Researcher: The target is the HTH-type transcriptional repressor KstR C-terminal domain-containing protein.

Target sequence: MQDQLETLHDTLRKKPPAGDTPAERVAETLMRAFRALQREPQLADAMVRALTFADRSVSPEVDQVSRQTTMIILDAMELTDPTPEQLAAVRVIEHTWHSALITWLSGRASSAQVKSDIETVCRLMDLTASPHH

Starting minibinder sequence: SVEDFFKAYMAYLTAKILVGLALDPEAEKGLNDMIKAAKEHPPSDVMDDVKEILREAKKEMMEKKRRAAQ

This is the structural model for those sequences.
Amino acid sequence: MQDQLETLHDTLRKKPPAGDTPAERVAETLMRAFRALQREPQLADAMVRALTFADRSVSPEVDQVSRQTTMIILDAMELTDPTPEQLAAVRVIEHTWHSALITWLSGRASSAQVKSDIETVCRLMDLTASPHH
Amino acid sequence: SVEDFFKAYMAYLTAKILVGLALDPEAEKGLNDMIKAAKEHPPSDVMDDVKEILREAKKEMMEKKRRAAQ
């Protein structure tokens, strides 16, 4: 099971997301994940329910999900030592991603709206900031 | 494909949360739904890994429920 997580990270490194900017690469990575969920709506529903209704008895499991999602986003940004401000931007992107999935699964948003929201949040976050700015 | 690995990744993380919620009837239903969906998916190496992940999670969930009933 840990081997699956390692294999995913290795696969992402060998097939990096398309994009000239960190924002484009993060958006493409999240859209890869969304397209996988579109093909498996029962898995998507189970995942969103688990994350939404989790309580503190599963905080370690939820923390692992958050850490893995953050690592995937940071890899797409090509960052190894993010600032606290960059980590805050990643958290906002994760919140938007989760909320977009909820609205999609409930029929309140189309897949095109999910794509637009993910691309928008990635542009609004200053993912291109360098250490000198 | 990258999408197939995302499926395995998401199935694993979801299953861990559902096992943690083993005493909630909705968690058992959720895991059973994932197992059913995986069985209906066309065969592939990645989907065989997903089925193994879900099978092991189901065993762990049932063991936790059995312990809680003692």

Modeller: All structures and outcomes here are computed predictions, plausible but untested by experiment.

Researcher: What does G20W do in the binder's first helix?

Modeller: Predicted binding is greatly reduced. G20 only grazes target S57, V58 and E61, and with tryptophan the binder cannot be placed reliably. Glycine has no side chain, so it probably permits a close approach that a large ring obstructs.

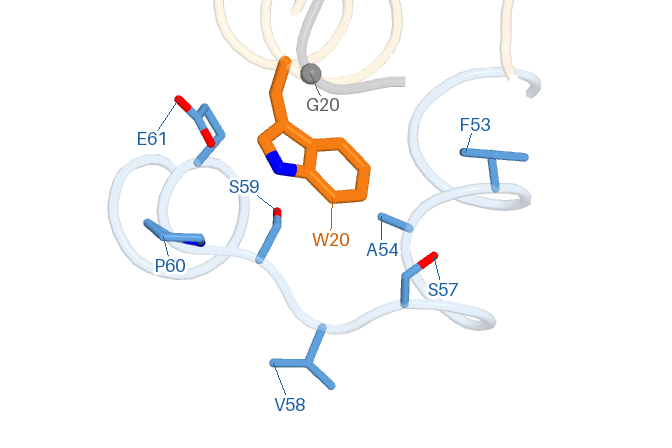
G20W near target S57, V58 and E61, with the old side chain gray, the new one orange and target residues blue. Each close-up shows one of several predicted models, with close polar atoms joined by dashes; the discussion ignores those that don't recur across predictions.

Researcher: And M10K with Y12D, in the same helix?

Modeller: The pair sharply reduces predicted binding. In the parent, still the starting design, M10 rests against target A33, L37 and M47, and Y12 against target M1 and L5. The mutant has no dependable bound arrangement. Burying charges on these nonpolar surfaces is probably costly, though neither edit can be blamed separately.

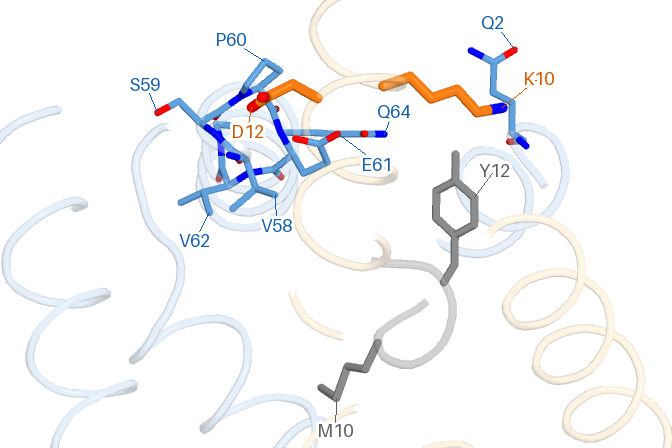
M10K and Y12D, with the mutant laid onto the parent's pose and target Q2 and V58 through Q64 drawn.

Researcher: How about F5V with L18R, also in the first helix?

Modeller: Predicted binding is reduced. The parent's F5 lies on target T7 and T11, and its L18 on target A50. Where the mutant sits is uncertain. Valine offers less surface and arginine brings charge to a nonpolar contact, so either could contribute.

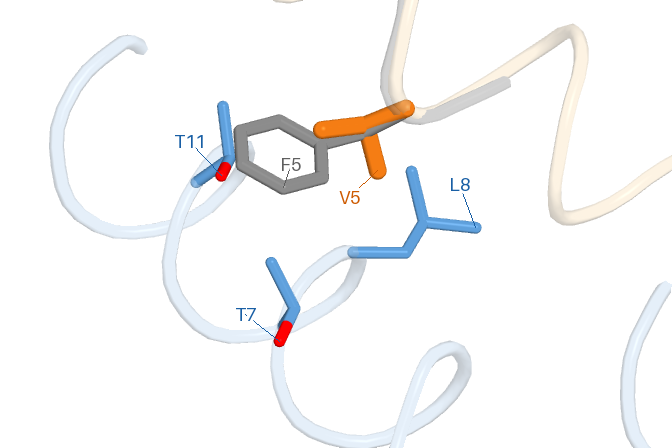
F5V beside target T7, L8 and T11.

Researcher: What happens with K7L and Y9V on that helix?

Modeller: Predicted binding is greatly improved, and this mutant becomes the parent. K7 forms a salt bridge with target E40, whereas L7 nestles among target A36, E40 and L43. V9 keeps tyrosine's contacts with target L5 and L8 but loses Q68, I72 and a hydrogen bond to the T69 backbone. Farther along, binder L21 and E26 gain contact with target F53. Leucine's broader nonpolar packing may explain the gain, but the two effects are not separated.

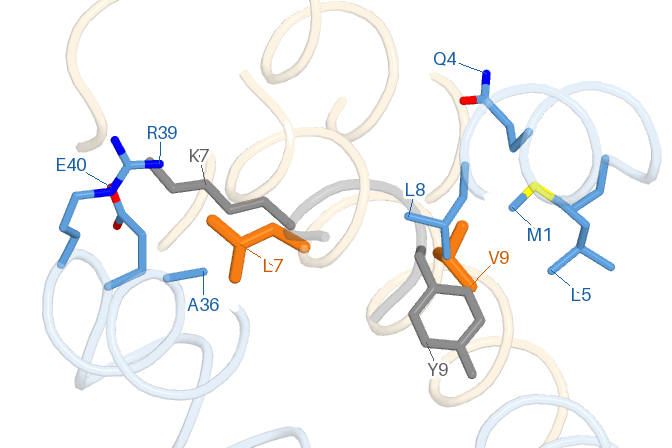
K7L and Y9V with target L5, L8, A36 and E40.

Researcher: What about A27V in the second helix?

Modeller: It reduces predicted binding. Alanine just brushes target F53, and valine finds no lasting contact with the target. That small difference explains little, although valine's branching near the backbone makes it a poorer helix former.

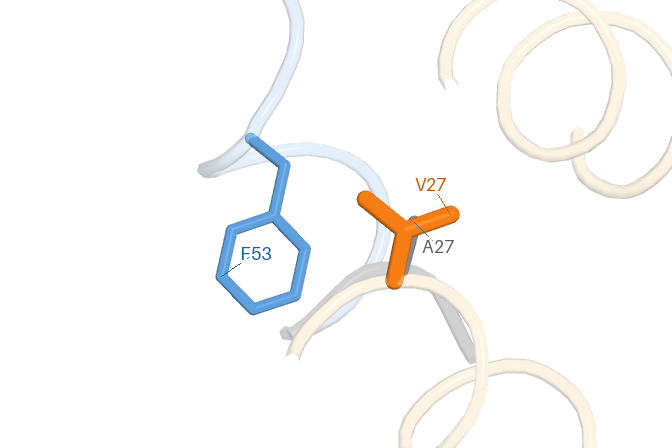
A27V near target F53.

Researcher: Back on the first helix, how does V9Y with L13Q fare?

Modeller: Predicted binding is improved, and both edits are carried forward. The restored tyrosine reaches target I72 as well as L5 and L8. L13 leans on target V65 and Q68, while Q13 keeps the V65 contact and hydrogen-bonds to target T69. The ring may fill its site better, and the amide may suit a partly polar surface, but their shares are unknown.

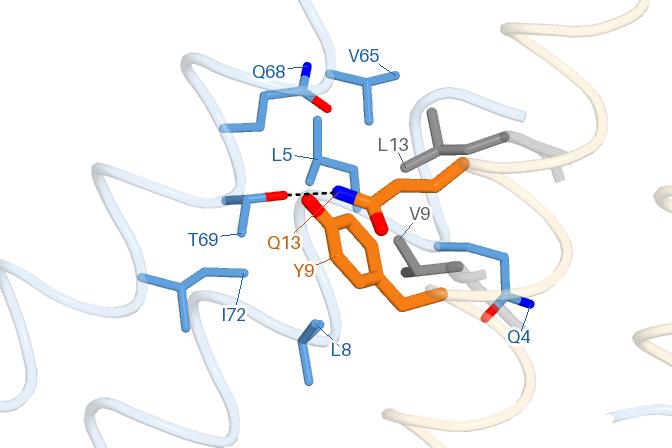
V9Y and L13Q among target L5, L8, V65, T69 and I72.

Researcher: And M47F in the binder's third helix?

Modeller: Here predicted binding is reduced. Methionine skims target E40 and L43, and phenylalanine presses against both, but binder L21 loses target S57. The rigid ring may shift the binder enough to offset the added local packing.

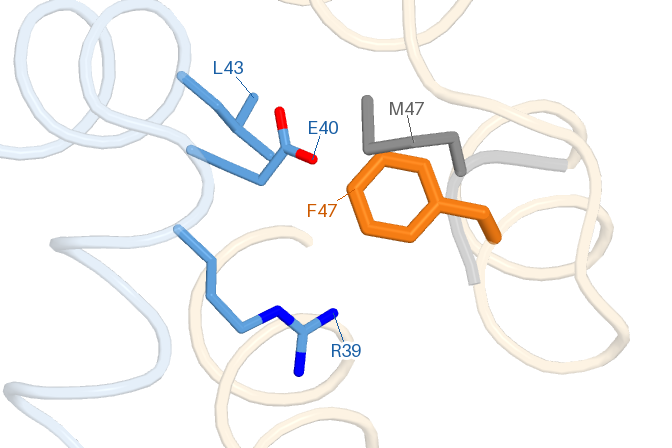
Binder M47F beside target R39, E40 and L43.

Researcher: What does L18K do alone in the first helix?

Modeller: Predicted binding is reduced by a wide margin. Lysine touches target A50 as leucine does, yet binder I17 loses target V62, and binder L21 loses target F53 and A54. A charge here seems to unsettle the neighbouring nonpolar patch, which also fits the earlier mutant containing L18R.

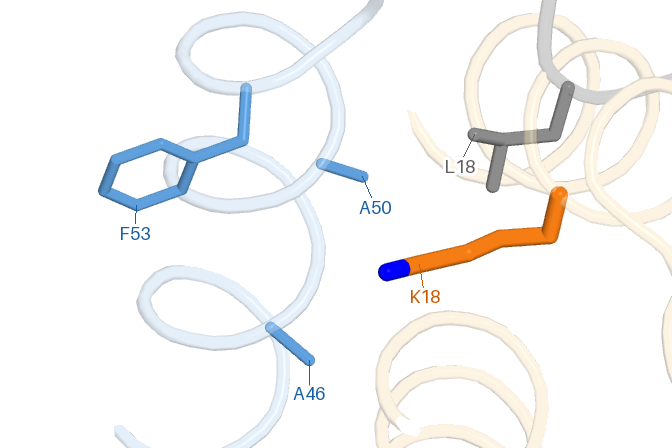
L18K with target A46, A50 and F53.

Researcher: How about K16Q in the first helix with I53R in the third?

Modeller: Together they reduce predicted binding. K16 lies along target E61 and hydrogen-bonds to target Q64, whereas Q16 scarcely reaches that glutamate. Binder R53 retains isoleucine's contact with target Q4 and adds a hydrogen bond to it. Losing the lysine's interactions may outweigh that bond, though arginine could carry its own cost.

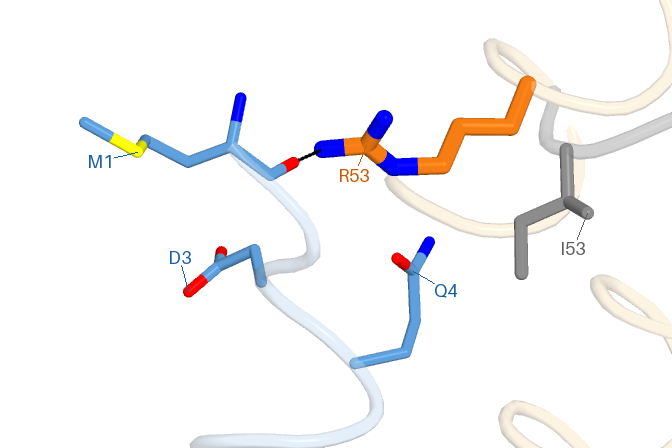
I53R near target M1, D3 and Q4.

Researcher: And D24E, in the loop after the first helix?

Modeller: This improves predicted binding, so E24 joins the parent. Both acids contact target F53. Elsewhere, binder V2 gains target T11 and binder Y9 hydrogen-bonds to target Q68, although binder K29 comes near the similarly charged target R49. The longer side chain may let the binder settle differently, but the local contact shows no clear cause.

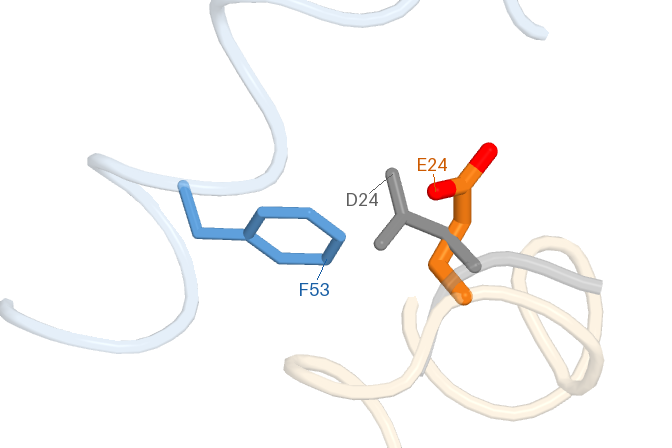
D24E beside target F53.

Researcher: What about V2E at the start of the first helix?

Modeller: Predicted binding is reduced. Valine touches target T11, K15 and R32; glutamate keeps the latter two and forms a salt bridge with that arginine. Binder K64 also pairs with target E61, but binder F6, Y9 and I17 lose interactions with target L8, Q68 and E61, respectively. The new salt bridges apparently fail to repay those losses.

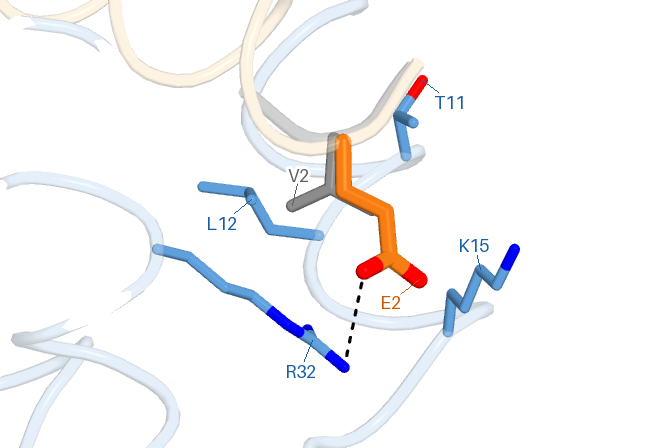
V2E with target T11, K15 and R32.

Researcher: How does E26V fare in the second helix?

Modeller: The edit reduces predicted binding. Either side chain rests on target F53, but in the mutant binder L18 loses that ring and binder V2 loses target T11. A hydrogen bond that the parent's Q13 now makes to target Q68 also disappears. Valine may subtly alter how the helices sit, though the contacts leave the cause open.

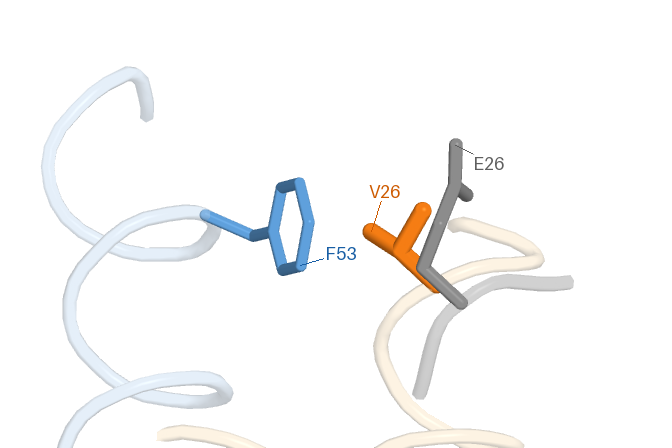
E26V next to target F53.

Researcher: What of D4T with Y9Q in the first helix?

Modeller: Predicted binding is reduced for this mutant. D4 has a salt bridge to target R39, which threonine hardly touches. Q9 keeps target L5 and L8 but lacks tyrosine's packing against target Q4 and I72 and its hydrogen bond to Q68. The lost charge pair, the lost ring or both could be responsible.

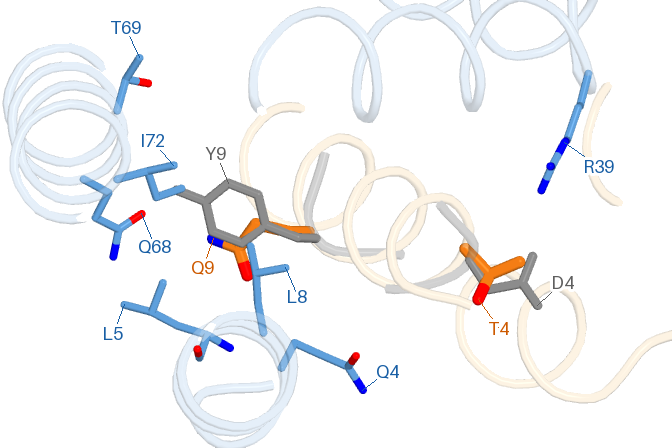
D4T and Y9Q with target L5, L8, R39, Q68 and I72.

Researcher: And H41D, in the loop after the second helix?

Modeller: Predicted binding is essentially unchanged, and the parent keeps H41. Histidine touches and hydrogen-bonds to target E40. Aspartate contacts target E40 and Q42 and bonds to the backbone of Q42 and L43, but places its negative charge beside the glutamate's. The new bonds and the repulsion may roughly cancel.

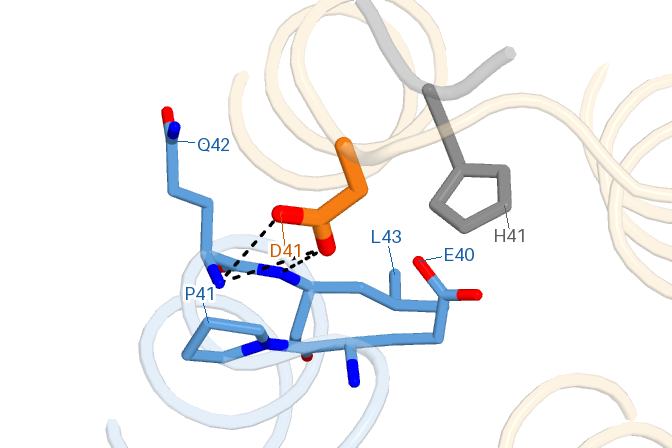
H41D beside target E40, Q42 and L43.

Researcher: What does F5D do in the first helix?

Modeller: Predicted binding is improved, and the edit is kept. Phenylalanine covers target T7 and T11, while aspartate touches only T11 but hydrogen-bonds to it. A polar partner for the threonine hydroxyl seems more useful here than a ring. The earlier valine could not supply that bond, though L18R obscures its effect.

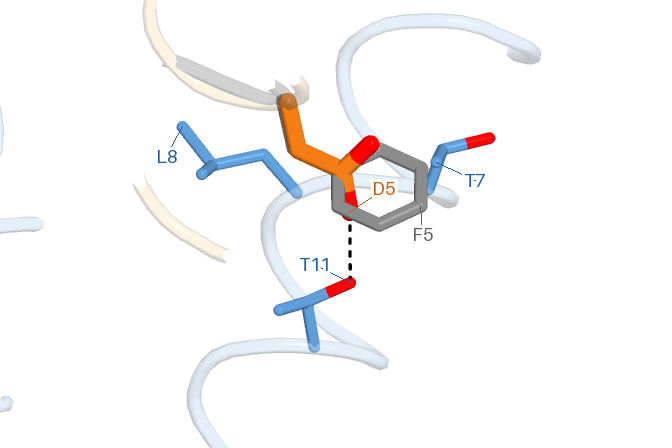
F5D with target T7, L8 and T11.

Researcher: How about A27M with A37T in the second helix?

Modeller: That combination reduces predicted binding. M27 settles against target F53 and A54, where alanine only grazes the ring, and T37 keeps alanine's contacts with target Q42 and L43. Despite some gains elsewhere, binder L18 and L21 both lose target F53. Methionine may displace them, but a cost from threonine cannot be excluded.

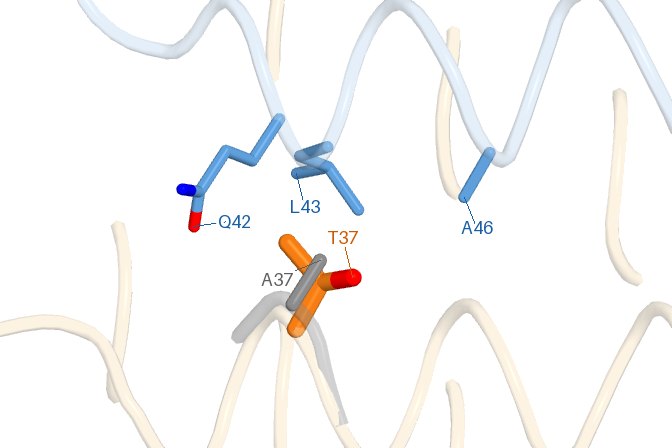
A37T near target Q42, L43 and A46.

Researcher: Which design comes out best overall?

Modeller: The one carrying F5D, K7L, L13Q and D24E, with Y9 restored. Its predicted binding is greatly improved over the start, and its interface is modelled with confidence.

Final sequence: SVEDDFLAYMAYQTAKILVGLALEPEAEKGLNDMIKAAKEHPPSDVMDDVKEILREAKKEMMEKKRRAAQ

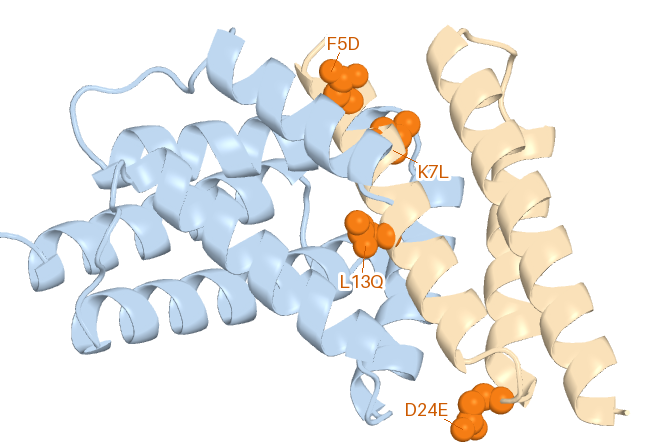
The whole final complex, with the target pale blue, the binder pale orange and side chains that differ from the start as orange spheres.

Researcher: So what does this target want from a binder?

Modeller: The predictions favor a first helix with a largely nonpolar face. Binder F6 meets target L8, L12 and A33; binder L7 meets target A36 and L43; and binder M10 meets target A33, L37 and M47. Farther along, binder T14, I17, L18 and L21 cover a surface that includes target A50, L51, F53, V62 and V65. From the second helix, binder M34 and A37 add packing around target L43.

Around that core, they favor polar groups with specific partners: binder E3, D4 and D33 opposite target R35, R39 and R49, binder D5 bonding to target T11, and binder Y9 and Q13 bonding to target Q68. Single edits support valine at binder position 2, aspartate at 5, leucine at 18 and glutamate at 24 and 26. The case for binder D4, L7, Y9, M10 and Q13 rests on paired edits and is less certain.

The predictions disfavor charge in the nonpolar core, most clearly lysine at binder position 18, as well as a bulky ring at 20 or 47, and they lean toward keeping alanine at 27. An added salt bridge or packing contact is not expected to help when it comes at the expense of the first helix's existing fit.